# Pairing a minibinder with a YbaB/EbfC protein

An exposed strand edge poses a double chemical problem. Its backbone needs hydrogen-bond partners in place of water, while the side chains around it, some greasy, some polar and some charged, each need a compatible neighbor. The target here, a YbaB/EbfC DNA-binding family protein from Rathayibacter, offers such an edge beside a helix, and the binder is a minibinder of 85 residues.

Target sequence: MRRIHYAEGSVLTGDDIADAVLEYARMLASTATAATVEIPVRRGEGVLTARLLLGPSSQMLVEDEPEDAAEIVDEALVADLADRARRLGRPVPMATDDDLAIPLDVLDY

Starting binder sequence: PSLRERLRRRARELRAFPAYRFLLFQHPSGAFTLTATDRATGNEYFMAVPPPAGARPGDAAADAEVERRFARTLRRMVRTLRERQ

The predicted pose of the binder on its target:
């Protein structure tokens, strides 16, 4: 499972859900837009619903967190978040100097 | 120097963290996003700097504000990466 650190707290959810939330947050930031998402999260031995207000000034850390309990899976939620992200469009990359760095002048073409 | 060049120059301090891959995105809205990915674990730190409301293209005051917010955002990212080393 993966832990999402957001605002003053964190939540633990399934791997695919966390990835979908992060991608949606990227797209919301790219369009300077905000939206609310509701995701299942593990709290102790139970599963609850968490509401996250994402963007446009998002700061999010997603970390892998091994867990013995069954992973939280919600394929319909993942598909919904992916669809919402797609409706916002695609970002134009401008990378730093690491492996995938793209010079700023290349992004203008 | 352009805003893009100034932000890229500021981002060069991230080279102190070779364990991470960094991606800086500029979006059509004028927003900038910065992602740090731990090469070993795949852990991701994501931050965004939206454009000032009502900013016009090429506005020097708006560009300066974006650079100030980016610098603040970058310092927070650097602090977080140091704490997780």
């Amino acid at each position: 499972m993966r832990r999402i650190h957001y605002a003053e707290g964190s939540v633990l959810t399934g791997d695919d859900i966390a990835d979908a939330v992060l991608e949606y947050a990227r797209m919301l930031a790219s369009t300077a837009t905000a939206a609310t998402v509701e995701i299942p999260v593990r709290r102790g031995e139970g599963v609850l619903t968490a509401r996250l207000l994402l963007g446009p000034s998002s700061q999010m850390l997603v970390e892998d967190e091994p867990e013995d309990a069954a992973e939280i899976v919600d394929e319909a939620l993942v598909a919904d978040l992916a669809d919402r992200a797609r409706r916002l469009g695609r970002p134009v990359p401008m990378a730093t100097d690491d492996d995938l760095a793209i010079p700023l002048d290349v992004l203008d073409y | 120097p352009s805003l893009r060049e100034r932000l890229r120059r500021r981002a060069r301090e991230l080279r102190a963290f070779p364990a991470y891959r960094f991606l800086l995105f500029q979006h059509p809205s004028g927003a900038f996003t910065l992602t740090a990915t731990d090469r070993a674990t795949g852990n991701e730190y994501f931050m965004a700097v939206p454009p000032p409301a009502g900013a016009r293209p090429g506005d020097a005051a708006a560009d300066a504000e974006v650079e100030r917010r980016f610098a603040r955002t970058l310092r927070r990212m650097v602090r977080t990466l140091r704490e997780r080393q």

All structures and outcomes are computed rather than measured, with each change in binding reflecting how a structure prediction model rates that variant's interface. Every mutation is made in the binder, on the best design so far, called the baseline.

## 1. Position 46

What does F to L at position 46 do? In the binder's third strand, F46 lies against L22, A25, R26 and A29 of the target helix and pairs its backbone with target M60.

The calculation disfavors it, and the start remains the baseline. No reliable pose emerges, though the smaller leucine may cover the helix less well in this setting.

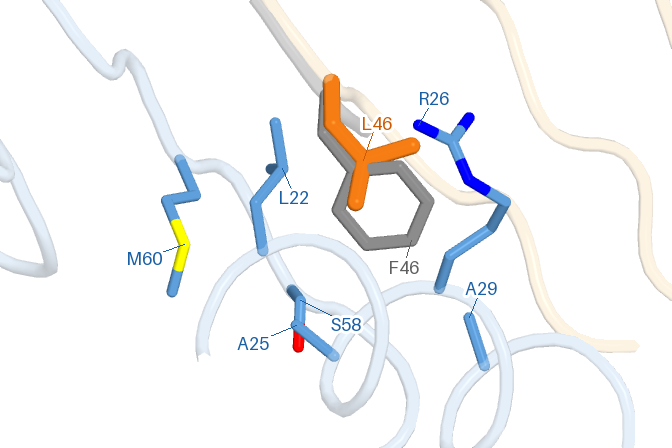
F to L at position 46 near target L22, A25, R26 and A29, with the old side chain gray, the new one orange and target residues blue. In every panel, a dashed line is a polar contact in that particular model; some don't hold up in repeat predictions, and the text doesn't count them.

## 2. Position 84

How does R to L at position 84 fare? From the binder's second helix, R84 rests on target L61 and forms a salt bridge with target E63.

By the model, this design is less likely to bind. Its placement is uncertain, but leucine has no charge to offer E63, a plausible cost.

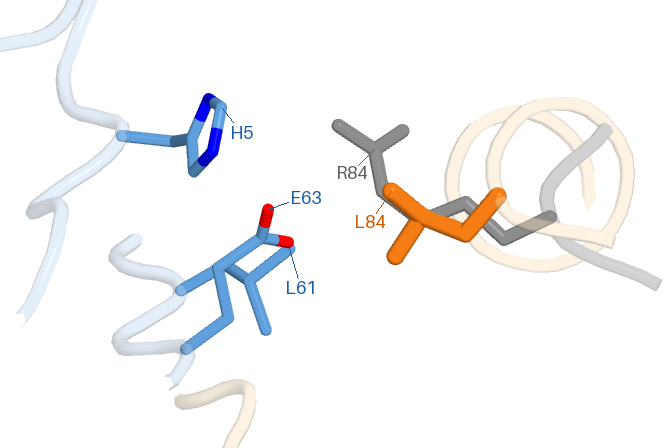
R to L at position 84, with target H5, L61 and E63.

## 3. Position 48

What follows from A to T at position 48, where the binder's third strand pairs its backbone with target S58?

The mutation is disfavored by the calculation. There is no dependable structure to inspect; threonine's branch next to the backbone may be awkward where the strands meet.

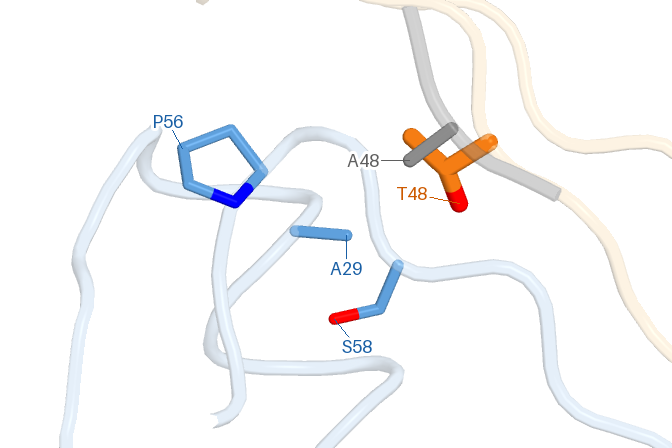
A to T at position 48, beside target A29, P56 and S58.

## 4. Position 84

What about R to M at position 84, replacing the arginine that touches target L61 and pairs with target E63?

The model rates binding as less likely and settles on no clear pose. Methionine is long and flexible but neutral, so together with the leucine result this suggests that the charge matters.

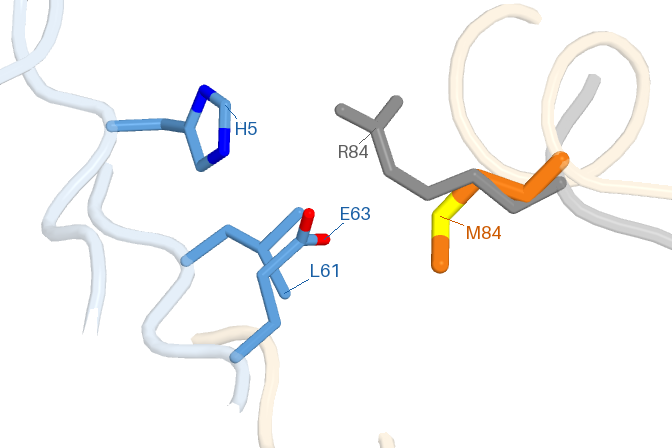
R to M at position 84, near target H5, L61 and E63.

## 5. Position 47

How does the model treat M to L at position 47, a third-strand residue that leans on target Q59?

It finds the design less likely to bind. The new contacts are unresolved, though unbranched methionine may fit around Q59 more easily than leucine.

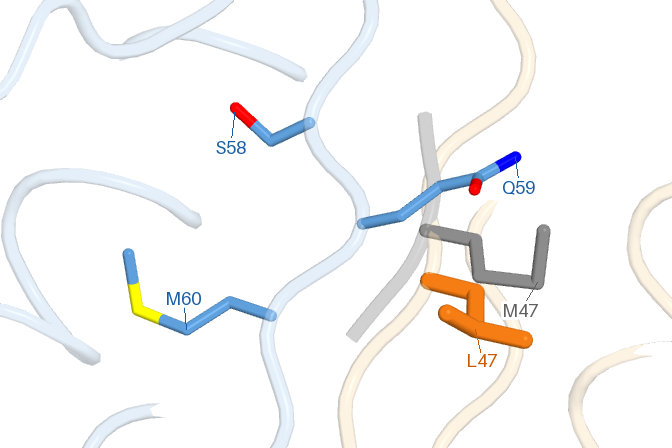
M to L at position 47, opposite target S58, Q59 and M60.

## 6. Positions 21 and 46

What happens with R to M at position 21 plus F to Y at position 46? R21, in the binder's first strand, has no regular target partner, while F46 meets target L22, A25, R26, A29 and M60.

The calculation disfavors the pair and yields no trustworthy pose. Tyrosine's hydroxyl may be hard to bury against the helix, but the two mutations cannot be judged separately.

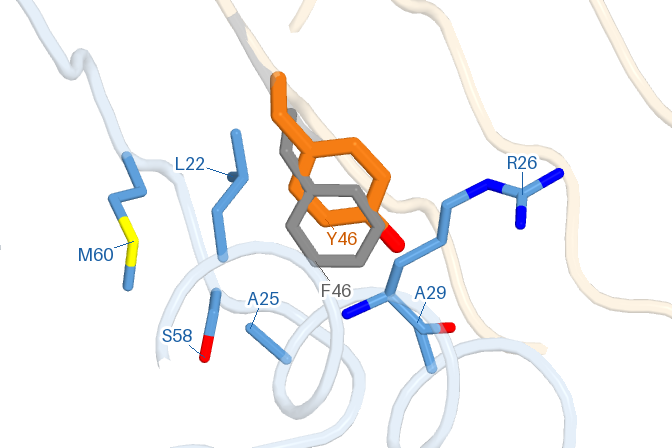
F to Y at position 46, among target L22, A25, R26 and A29.

## 7. Positions 76 and 84

What comes of R to N at position 76 with R to T at position 84? Both sit in the binder's second helix, where R76 hydrogen-bonds to target Q59 and R84 contacts target L61 and E63.

Binding is less likely, by the model, and the arrangement is unclear. Losing the salt bridge would fit the other results at position 84, although position 76 may contribute.

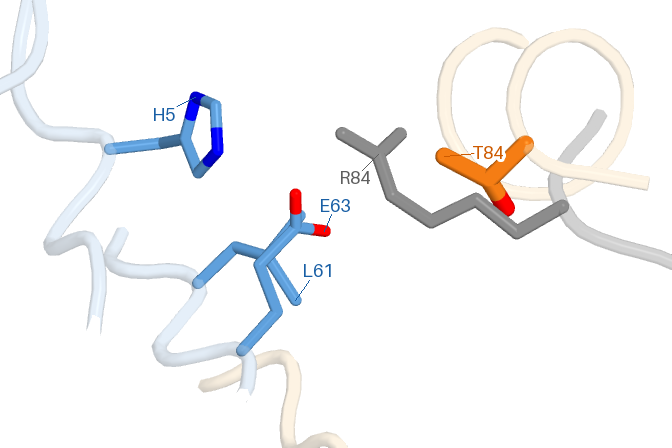
R to T at position 84, alongside target H5, L61 and E63.

## 8. Position 73

What does T to N at position 73 do, at a second-helix site with no persistent target contact?

It is favored by the calculation and becomes the baseline. N73 touches and hydrogen-bonds to target Q59, and binder Y45 also gains a hydrogen bond to that glutamine. Asparagine's amide, both donor and acceptor, probably reaches a partner too distant for threonine's hydroxyl.

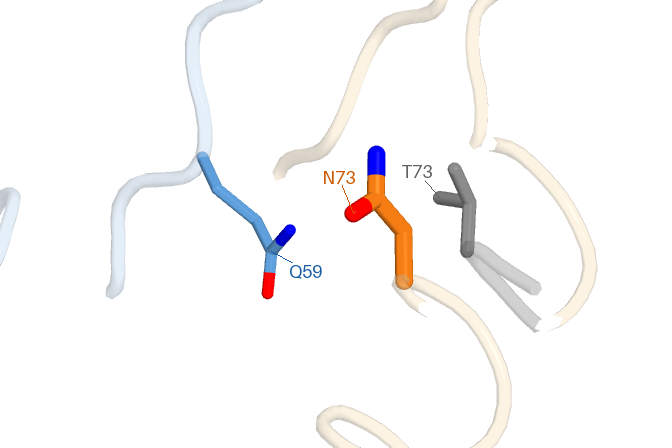
T to N at position 73, with target Q59.

## 9. Positions 15 and 29

How do R to A at position 15 and S to N at position 29 fare together? R15, in the binder's first helix, touches target L107. Its loop residue S29 hydrogen-bonds to the backbone of target S30 and lies against target T31.

The model makes this design far less likely to bind and cannot place it reliably. Shortening one side chain could remove packing and enlarging the other could crowd the loop; neither effect is isolated.

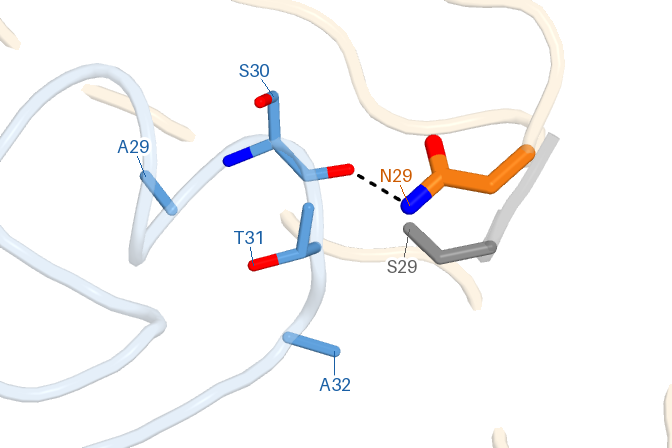
S to N at position 29, near target A29, S30, T31 and A32.

## 10. Position 46

What is the effect of F to W at position 46? In this baseline, F46 touches target R26 and A29 and pairs with target M60.

The calculation strongly disfavors it. No convincing pose results, but tryptophan's double ring is plausibly too large for the space beside the helix.

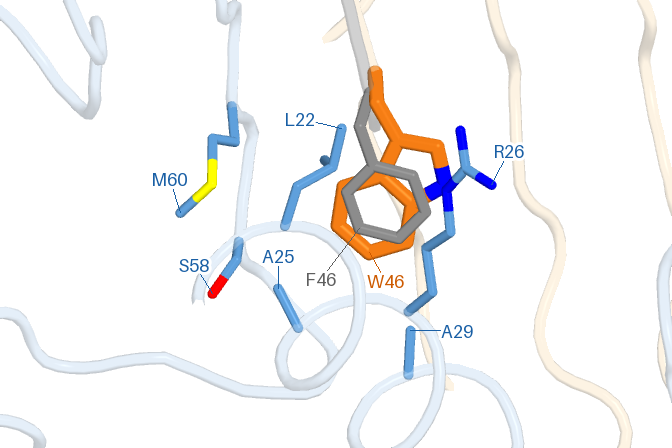
F to W at position 46, facing target R26, A29 and M60.

## 11. Position 46

And F to A at position 46, where the ring rests on target R26 and A29?

This too is far less likely to bind, by the model, with the geometry left uncertain. A lone methyl group probably leaves the helix face uncovered, suggesting a lower size limit as well as an upper one.

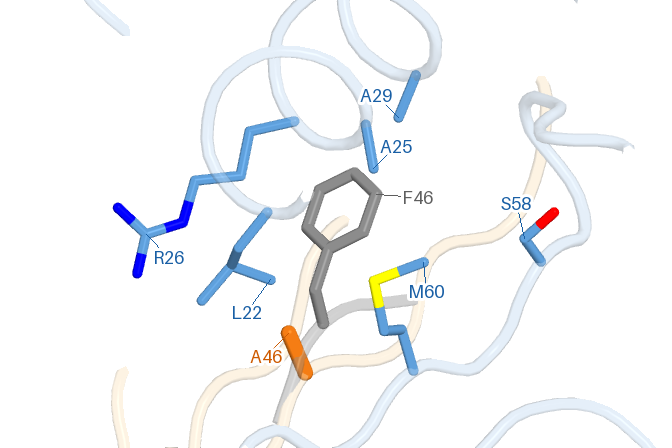
F to A at position 46, with target L22, A25, R26 and A29.

## 12. Position 43

What does N to Y at position 43 bring? In the binder's third strand, N43 sits against target E63 and hydrogen-bonds to the backbone of target D64.

The design is heavily disfavored by the calculation. Its contacts cannot be read with confidence, but a bulky ring is unlikely to reproduce the compact amide's hydrogen bond.

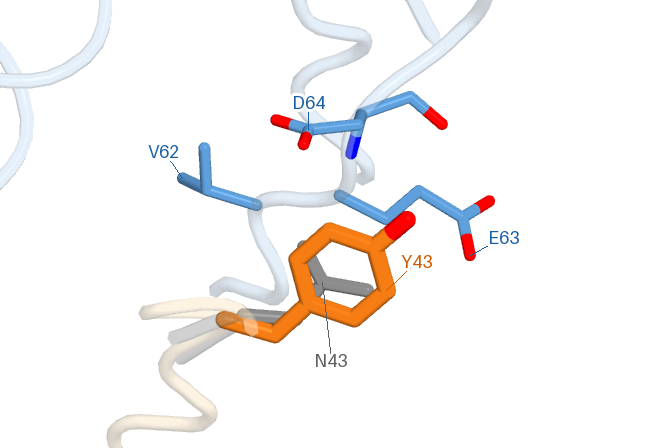
N to Y at position 43, beside target V62, E63 and D64.

## 13. Positions 25 and 48

What happens when F to E at position 25 accompanies A to S at position 48? F25, in the binder's first strand, touches target V92 and L100, while binder A48 pairs with target S58.

The model finds binding more likely, and both mutations join the baseline. S48 keeps the pairing and adds hydrogen bonds to the backbone of target P56 and S58, while E25 meets target P93. The pose shifts, bringing binder R15 onto target I102 and pairing binder Q26 with target M94 and A95. A small hydroxyl seems suited to exposed backbone, but the credit cannot be divided.

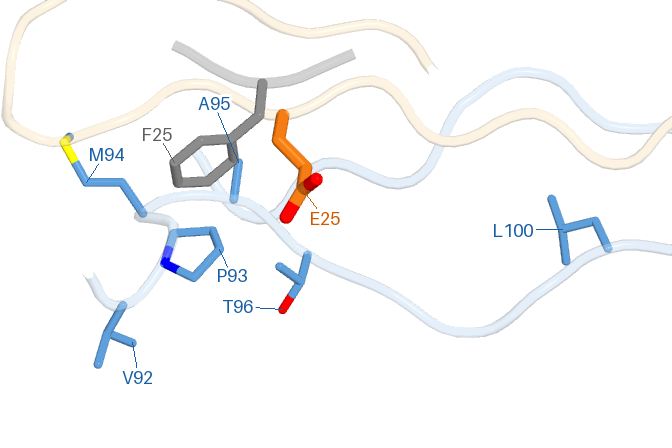
F to E at position 25, near target V92, P93, M94 and L100.

## 14. Position 12

How does R to H at position 12 fare, at a first-helix site lacking a stable target contact?

The design is about as likely to bind, by the model, so the baseline stays. H12 finds no lasting partner either. Binder Q26 loses its pairing with target M94 and A95, and binder H27 leaves target P93, which suggests that those contacts contribute little.

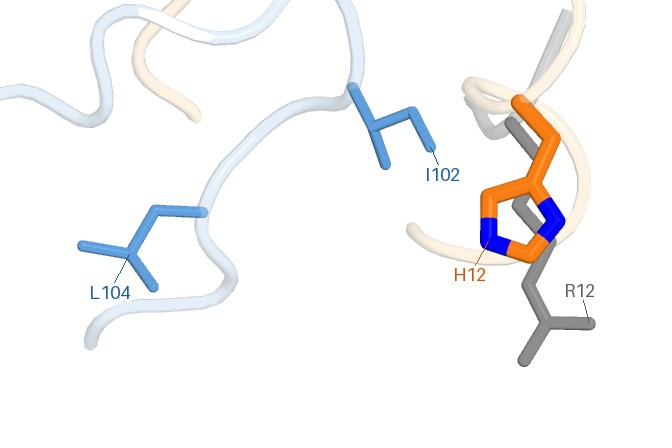
R to H at position 12, with target I102 and L104.

## 15. Position 43

What about N to D at position 43, replacing the amide that touches target E63 and bonds to the backbone of target D64?

The calculation disfavors it by a wide margin. D43 keeps those contacts but puts a negative charge beside E63, so repulsion is the likely cause. The pose also moves: binder R15 trades target I102 for a salt bridge with target D108, and binder L23 meets target P103.

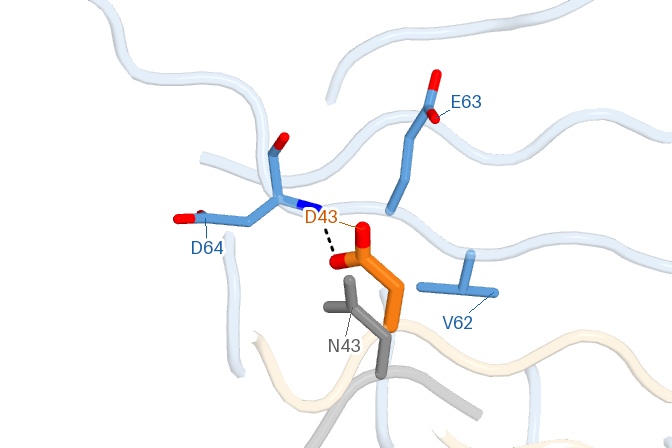
N to D at position 43, opposite target V62, E63 and D64.

## 16. Position 46

How does F to W at position 46 fare now that the binder carries E25 and S48? F46 still contacts target R26, A29 and M60.

Again the model finds binding much less likely and offers no dependable pose. The same result on two baselines strengthens the inference that tryptophan is too bulky.

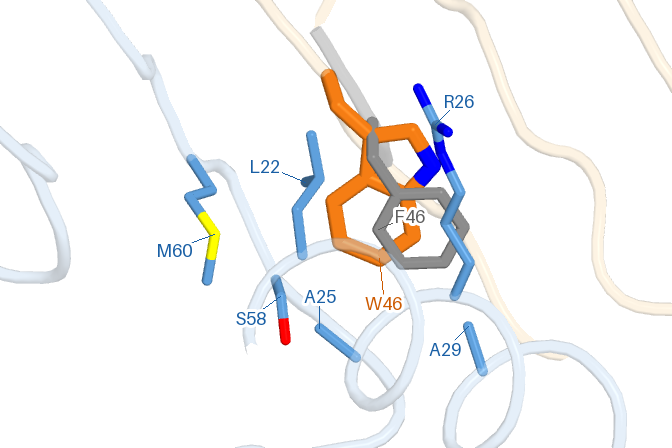
F to W at position 46, among target L22, A25, R26 and A29.

## 17. Position 48

What follows from S to F at position 48, where serine hydrogen-bonds to the backbone of target P56 and S58?

This design is strongly disfavored by the calculation. F48 presses against target A29, P56 and S57, but the hydrogen bonds disappear, including the strand pairing with S58. The binder shifts, bringing its R4, R8 and L24 to target M94. As threonine also suggests, only a small side chain seems to let the strands close here.

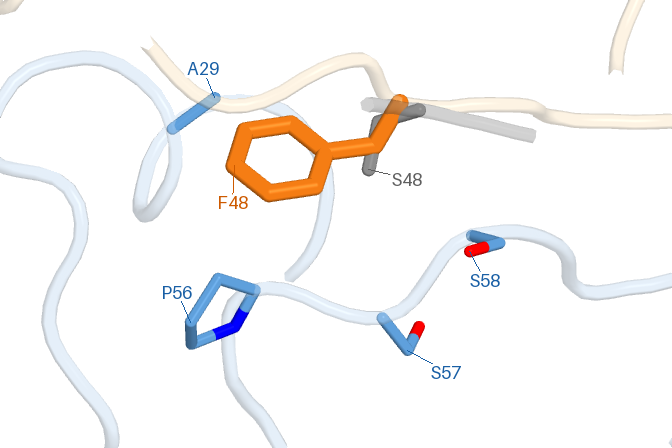
S to F at position 48, beside target A29, P56, S57 and S58.

## 18. Position 46

What does F to L at position 46 do on the present baseline, where the ring touches target R26 and A29 and the backbone pairs with target M60?

By the model, the design is far more likely to bind, and it becomes the baseline. L46 keeps the pairing and nestles against target L22, A25 and R26. In a shifted pose, binder T33 meets target A29, binder L24 touches target V106, and binder R39 forms a salt bridge with target D108. Binder Q26 releases target M94 and A95, and binder R15 leaves target I102.

The same mutation is disfavored in design 1, so its effect depends on the mutations acquired in between. They may permit a seating in which leucine fits better than a rigid ring.

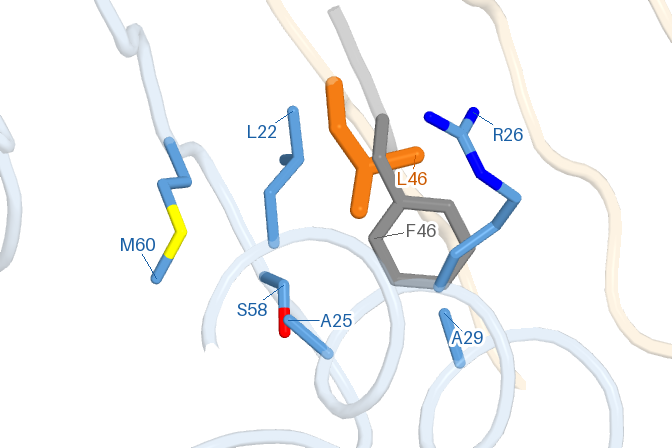
F to L at position 46, facing target L22, A25, R26 and M60.

## 19. Positions 29 and 39

What comes of S to T at position 29 with R to Y at position 39? Both lie in binder loops: S29 contacts target S30 and T31, and R39 pairs its charge with target D108.

The calculation disfavors the combination, and the baseline stands. T29 preserves serine's contacts, whereas Y39 has no consistent partner. Binder L24 leaves target V106, and binder F22 and L24 pair with target L104 and I102, respectively. The lost salt bridge is a plausible cause, though neither mutation is tested alone.

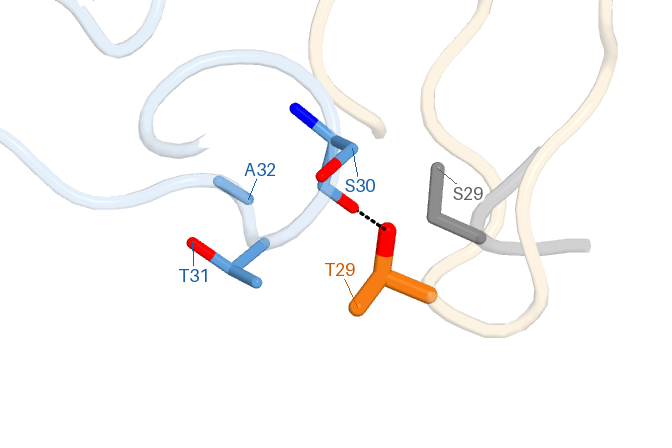
S to T at position 29, near target S30, T31 and A32.

## What does this target want from a binder?

The best of the series is design 18, which the model rates far more likely to bind than the start, with a confidently predicted interface. It carries F to E at position 25, F to L at position 46, A to S at position 48 and T to N at position 73.

Final binder sequence: PSLRERLRRRARELRAFPAYRFLLEQHPSGAFTLTATDRATGNEYLMSVPPPAGARPGDAAADAEVERRFARNLRRMVRTLRERQ

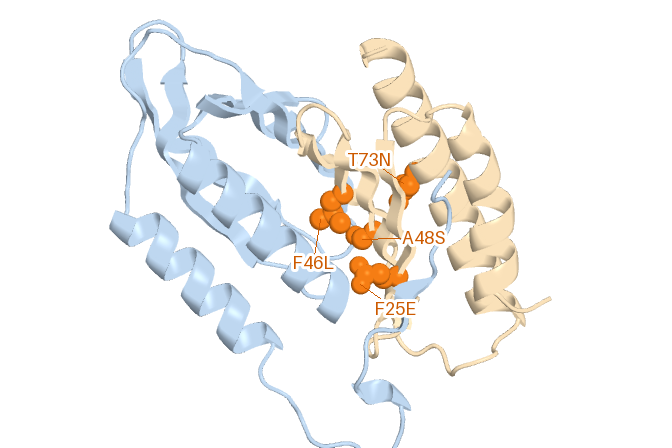
The whole final complex, with the target pale blue, the binder pale orange and side chains that differ from the start as orange spheres.

The predictions favor a binder strand, positions 43 to 48, that pairs with target S58, M60 and V62. Along it they prefer a neutral amide at 43, methionine over leucine at 47, and a small residue at 48, where serine can bond to target backbone. Position 46 needs a medium-sized hydrophobic side chain against the target helix: leucine in the final context, phenylalanine in the starting one.

Around that strand, the calculation favors an amide at 73 for target Q59 and a positive charge at 84 for target E63. The best design also pairs binder E44 with target R26 and binder R39 with target D108, and keeps binder S29 against target S30, though none of these is tested alone.

The predictions argue against tryptophan or alanine at 46, branching or bulk at 48, an acid or a large ring at 43, and neutral replacements at 84. They also show that a mutation disfavored on one baseline can be favored on another.